Biochemist: A tryptophan sits on a strand at this site, in company with several prolines and two loop phenylalanines. The target is a cupin domain-containing protein from Rothia: MTDSLFPLGKPAPAGSFTGQAYMHPLAPSKELQSLAVTFEAEARTNWHTHDVGQLIVVTSGTCVYQLEGEEPKLLAPGEAFFFEPGINHWHGATSDGPMTHIAVTPFNDKGEFVNWGEPVDNATFKS

The starting minibinder is: MTLEEELKELFKDGNATVDELEAIISKHLPDFEDFYEFMVFYMMEQGDKDPQARRLFYALKKRLLR

The predicted pose of the binder on its target:
């Protein structure tokens, strides 16, 4: 591993992530939030929803994600997934190493982009 | 006062305006890139806990993005 496509950025706020994640804001927009998010191994978001949805695009490492009620799934670099509006989910890095993805999250009419839920416990993460 | 102290004071009564937020931001974070970064992290941590702050930062962002 020589260089990342994006600066690492600053630590993501506590309370919405388990483990260590970093955020680097991308192009500013009135319509959507765009970030490069880097997760250390086993780091992950809480369960959450997006009123308008969220696109993630993996740029390095392996992403694990899970929709509520479904089995976890993996994304490799270059692969993407769109979390439909209102679908409860989480995503993060596997135990194999760090992962970086782009996240593009449109704002709703009130400027909201996320509804945070509970942390993903180890039992769920390792399932 | 720090930026966080000024924001806490601004938001305490529920009557803040975009102009008041802009004045505080212009003083502490005059560079748009610094403001945008601060706002992204602030909204990630506090946005769903403070609807007033979310509304005002969103409006200010739109004002500053022509």
């Amino acid at each position: 591993m020589t260089d990342s496509l994006f600066p690492l950025g600053k630590p993501a706020p506590a309370g919405s992530f388990t483990g260590q994640a970093y955020m680097h804001p991308l192009a500013p927009s009135k319509e959507l939030q765009s970030l490069a998010v880097t997760f250390e191994a086993e780091a992950r978001t809480n369960w959450h929803t997006h009123d308008v949805g969220q696109l993630i695009v993996v740029t390095s490492g392996t992403c694990v994600y899970q929709l509520e009620g479904e089995e976890p799934k993996l994304l490799a670099p270059g692969e993407a997934f769109f979390f439909e509006p209102g679908i409860n989910h989480w995503h993060g890095a596997t135990s194999d190493g760090p992962m970086t993805h782009i996240a593009v999250t449109p704002f709703n009419d009130k400027g909201e982009f996320v509804n945070w839920g509970e942390p993903v416990d180890n039992a769920t993460f390792k399932s | 006062m720090t930026l966080e102290e000024e924001l806490k004071e601004l938001f305490k009564d529920g009557n803040a305006t975009v102009d008041e937020l802009e004045a505080i931001i212009s003083k502490h974070l005059p560079d748009f890139e610094d403001f945008y970064e601060f706002m992204v992290f602030y909204m990630m941590e506090q946005g769903d806990k403070d609807p007033q702050a979310r509304r005002l930062f969103y409006a200010l962002k739109k004002r500053l993005l022509r």

Structural biologist: The structures are modelled, so every binding effect drawn from them is a prediction, not a measurement.

Biochemist: Does the binder edit Y58F make binding tighter, looser or the same?

Structural biologist: About the same, by prediction. In helix 4, either ring rests against target Phe107 and Gly111, though phenylalanine loses the contact with Lys110. The hydroxyl seems dispensable. The starting design remains our baseline, which changes only when a variant improves on it.

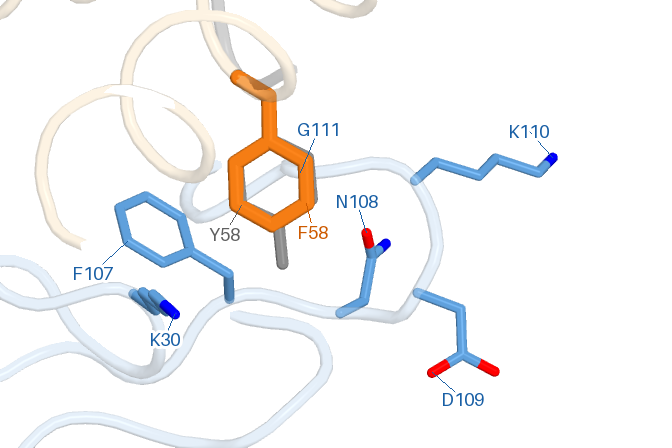
Y58F near target Phe107, Lys110 and Gly111, with the old side chain gray, the new orange and target residues blue. Here and below, any dashes link polar atoms that lie close in one sampled model; a bond that most other predictions lack is treated as absent in the text.

Biochemist: How do F32L, Y36E and E37V affect the favourability of binding?

Structural biologist: It is predicted to fall sharply. In helix 3, Phe32 and Tyr36 cover target Pro28, Tyr36 also meets Pro25, and Glu37 forms a salt bridge with target Lys10. The variant has no reliable placement, so losing those interactions is only a possible explanation.

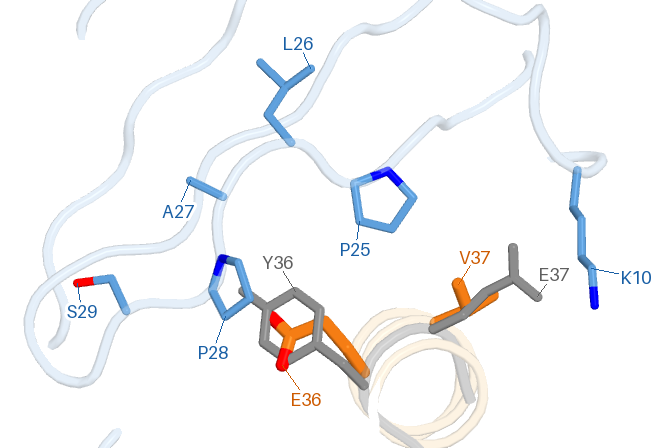
Y36E and E37V with target Lys10, Pro25 and Pro28.

Biochemist: True or false: D48Q changes binding very little.

Structural biologist: True, as modelled. Asp48 in helix 3 grazes target Trp116, while the longer glutamine reaches Phe113 and Val114 without evident benefit.

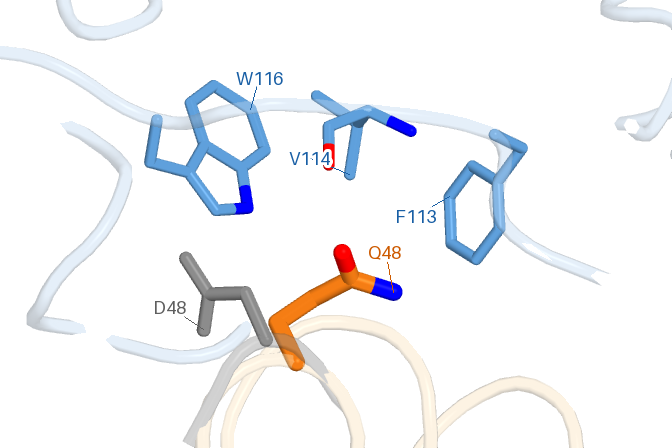
D48Q beside target Phe113, Val114 and Trp116.

Biochemist: Your verdict on E37S, F41I and D48L?

Structural biologist: Looser predicted binding. Serine cannot keep the salt bridge to target Lys10, and isoleucine replaces a ring lying against target Lys10, Met23 and Pro25. Either could matter, as could binder Leu48, but the new contacts are uncertain.

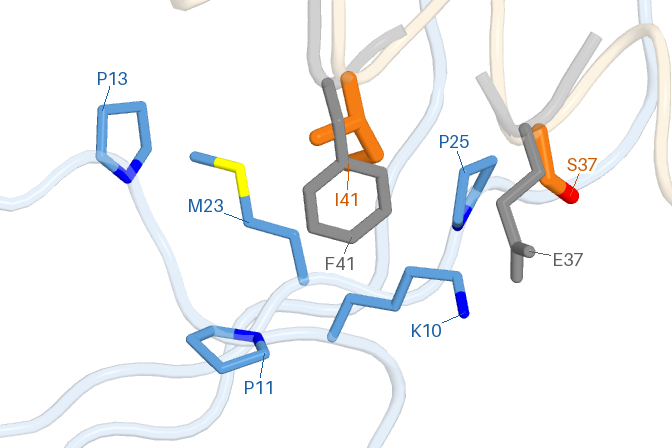
F41I and E37S near target Lys10, Met23 and Pro25.

Biochemist: What does R54G do to favourability?

Structural biologist: It goes up in the predictions, making this the baseline. Arg54 in helix 4 forms a salt bridge with target Glu112, whereas glycine only brushes Lys110 and Gly111. Binder Lys61 gains a hydrogen bond to the target's Lys30 backbone, so perhaps removing the bulky side chain lets the helix settle better.

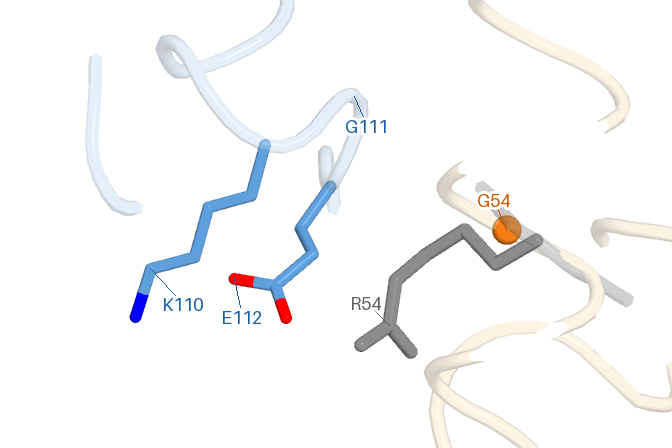
R54G beside target Lys110, Gly111 and Glu112.

Biochemist: True or false: F32I, Y36M and K61E together make little difference.

Structural biologist: False; modelled binding deteriorates greatly. Both rings over target Pro28 go, as does the lysine donating hydrogen bonds to the target backbone at Ser29 and Lys30. Glutamate's carboxylate cannot donate these, though without a trustworthy arrangement the cause stays open.

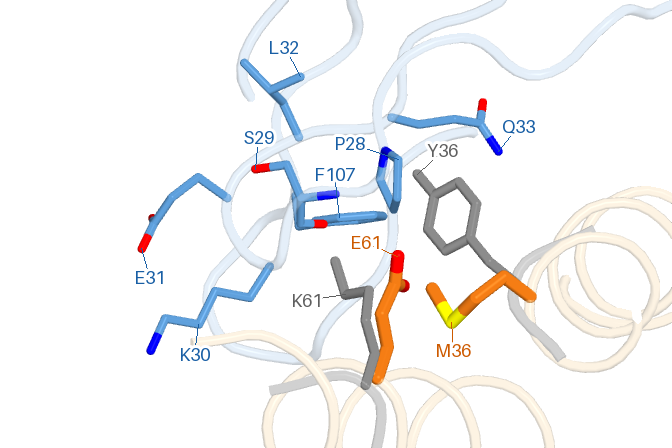
Y36M and K61E with target Pro28, Ser29, Lys30 and Phe107.

Biochemist: Tighter, looser or the same with M44V?

Structural biologist: Looser, as computed. Met44 in helix 3 nestles among target Pro13, Met23, Phe113 and Trp116. Valine hydrogen-bonds to Trp116 through its backbone but no longer packs against it, and binder Phe32, Tyr36 and Asp48 lose contacts too. The short, branched side chain probably fills this hydrophobic patch poorly.

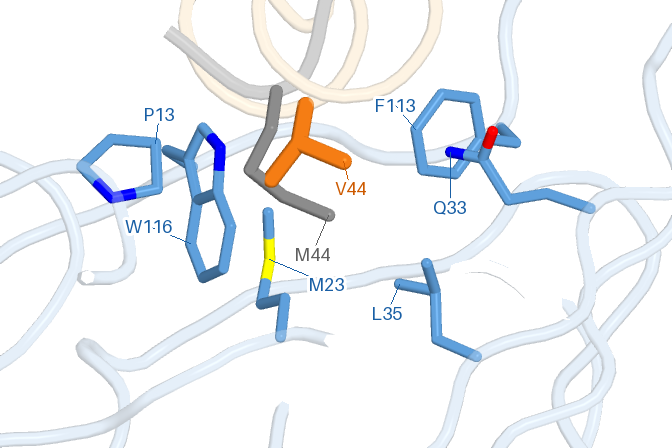
M44V among target Pro13, Met23, Phe113 and Trp116.

Biochemist: How does favourability respond to D48S?

Structural biologist: It is expected to drop. In this baseline, binder Asp48 lies against target Trp116 and hydrogen-bonds to its backbone. Serine only skims Val114 and Trp116, perhaps lacking the reach.

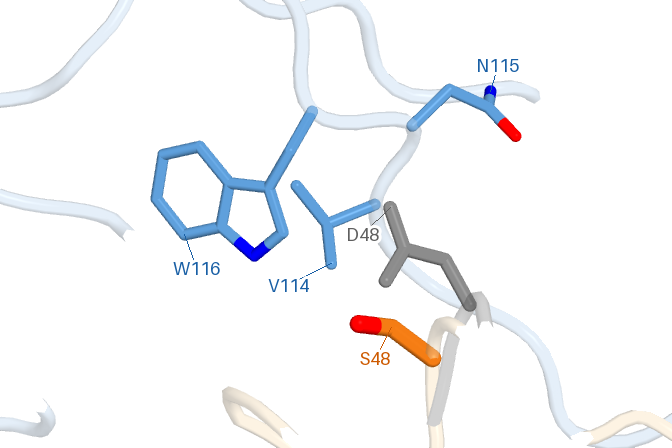
D48S near target Val114, Asn115 and Trp116.

Biochemist: True or false: Y58F, K61R and L65I leave binding much as it is.

Structural biologist: False; predicted binding improves, and this becomes the baseline. Binder Phe58 and loop residue Ile65 keep their predecessors' contacts. Arg61 retains the hydrogen bond to target Ser29 and contact with Phe107, while trading the Lys30 hydrogen bond for packing; binder Lys62 leaves Lys30. Arginine's broad end may suit that loop, but no single edit can take the credit.

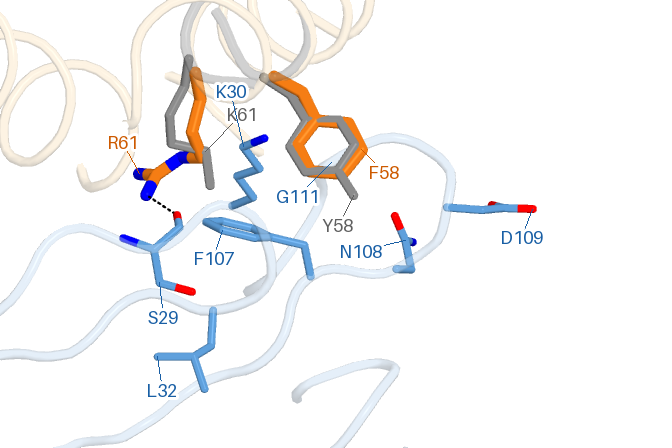
Y58F and K61R with target Ser29, Lys30, Phe107 and Gly111.

Biochemist: What is the verdict on Y36I, M44V and I65F?

Structural biologist: Much looser, by prediction. Binder Ile36 loses target Pro25 and scarcely reaches Pro28, which binder Phe32 also leaves. Val44 stops packing against target Trp116, and Phe65 loses target Lys30. The fit appears to erode in several places.

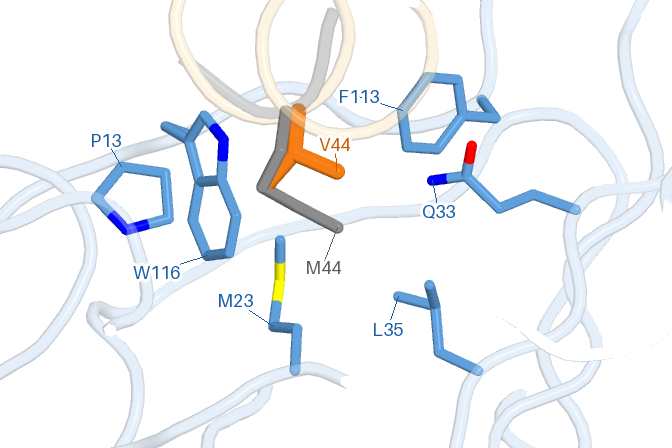
M44V amid target Pro13, Met23, Phe113 and Trp116.

Biochemist: And favourability with Y36L, E37D and M43Y?

Structural biologist: It falls steeply in the models. The edits remove the ring over target Pro25 and Pro28, shorten the acid paired with target Lys10, and enlarge the side chain against target Phe113. No dependable complex emerges to show which matters.

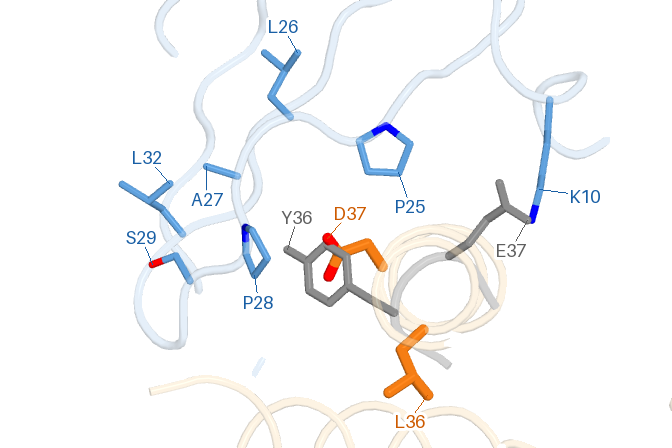
Y36L and E37D near target Lys10, Pro25 and Pro28.

Biochemist: True or false: R61H hardly alters binding.

Structural biologist: False; computed binding deteriorates. Histidine keeps the hydrogen bond to the target's Ser29 backbone but loses arginine's packing against Lys30 and Phe107, although binder Lys62 regains Lys30. That suggests reach or charge matters beyond the bond itself.

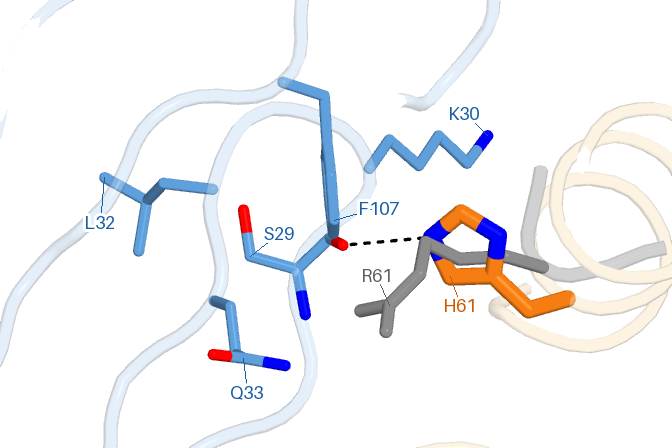
R61H beside target Ser29, Lys30 and Phe107.

Biochemist: Tighter, looser or the same for D48K, F58Y and R61Y?

Structural biologist: Far looser, as predicted. Binder Lys48 abandons target Trp116 for a salt bridge with Glu112 and a hydrogen bond to Asn115. Tyr61 shifts its packing from target Lys30 to Pro28 and Ser29, while binder Tyr58 and Tyr36 gain hydrogen bonds to the target backbone. With such gains, the contacts don't readily explain the decline.

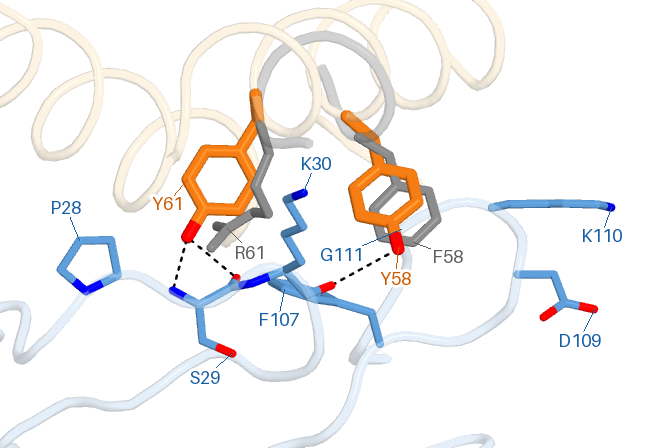
F58Y and R61Y with target Pro28, Ser29, Lys30 and Phe107.

Biochemist: Which way does favourability move with Y36N, M39S and M44A?

Structural biologist: Down, in the predictions. Binder Asn36 keeps target Pro28 but loses Pro25, and Ala44 hardly reaches the patch methionine fills. Binder Arg61 also loses its contacts, while position 39 has no consistent partner before or after. Reduced packing is a plausible cause.

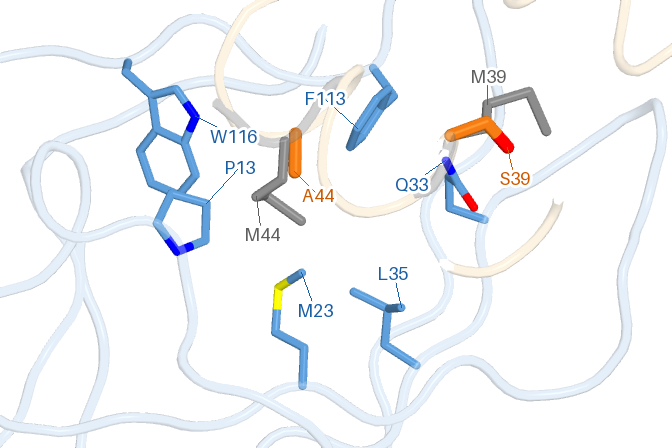
M44A and M39S with target Pro13, Met23, Phe113 and Trp116.

Biochemist: True or false: Y36H has little effect on binding.

Structural biologist: True, as computed, so the baseline stands. Histidine loses target Pro25 but stays on Pro28, and binder Arg61 adds packing against target Ser29. A smaller ring apparently suffices.

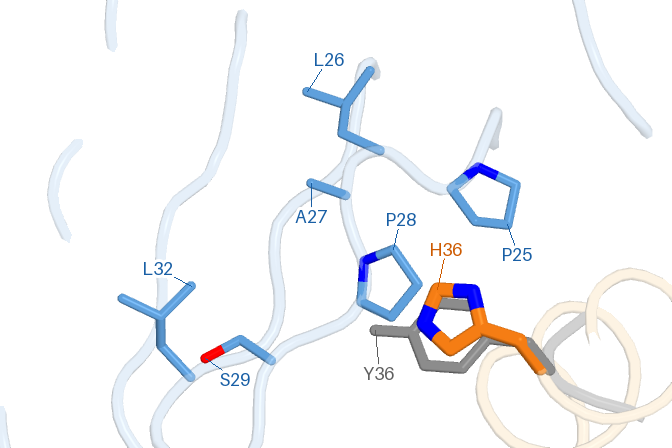
Y36H near target Pro25 and Pro28.

Biochemist: Your verdict on Y36E, M43F and F58V?

Structural biologist: Much looser modelled binding. A charge replaces the ring on the target's prolines, a rigid ring replaces methionine against target Phe113, and valine offers less surface to target Phe107. All are suspects, but the variant cannot be placed with confidence.

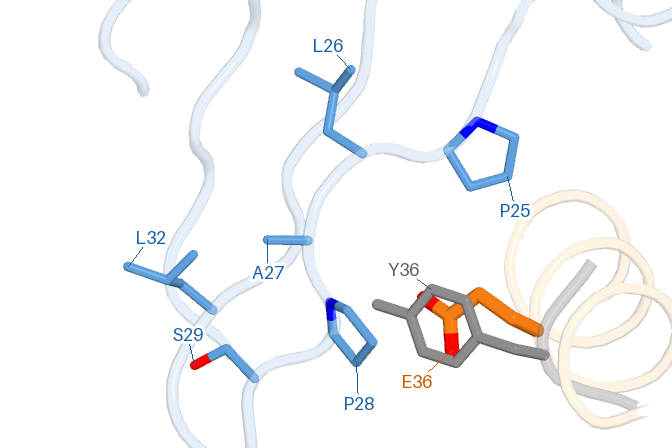
Y36E beside target Pro25 and Pro28.

Biochemist: Which design comes out best overall?

Structural biologist: The one carrying R54G, Y58F, K61R and L65I, with a confidently modelled interface and far better predicted binding than the start: MTLEEELKELFKDGNATVDELEAIISKHLPDFEDFYEFMVFYMMEQGDKDPQAGRLFFALRKRLIR

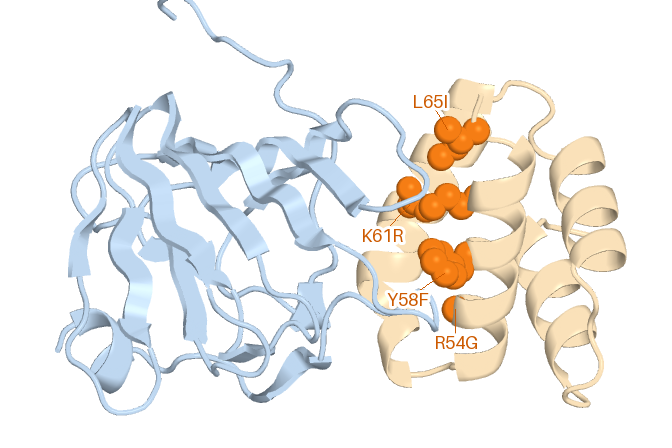
The final complex, with the target pale blue, the binder pale orange and side chains that differ from the start as orange spheres.

Biochemist: So what does this target want from a binder?

Structural biologist: On binder helix 3, the predictions favour long, hydrophobic Met44 in the patch around target Trp116, with Asp48 bonding to that tryptophan's backbone. A ring at binder position 36, tyrosine or histidine, suits target Pro28. The best design also keeps Phe32 and Phe41 on the target's prolines and Glu37 paired with target Lys10, though their support comes only from combined edits.

On helix 4, the predictions favour glycine over arginine at 54, and the combination of aromatic Phe58, long, hydrogen-bonding Arg61 and nearby hydrophobic Ile65 against the target's loops. They argue against valine at 44, serine at 48, histidine at 61, and stripping several packing side chains at once.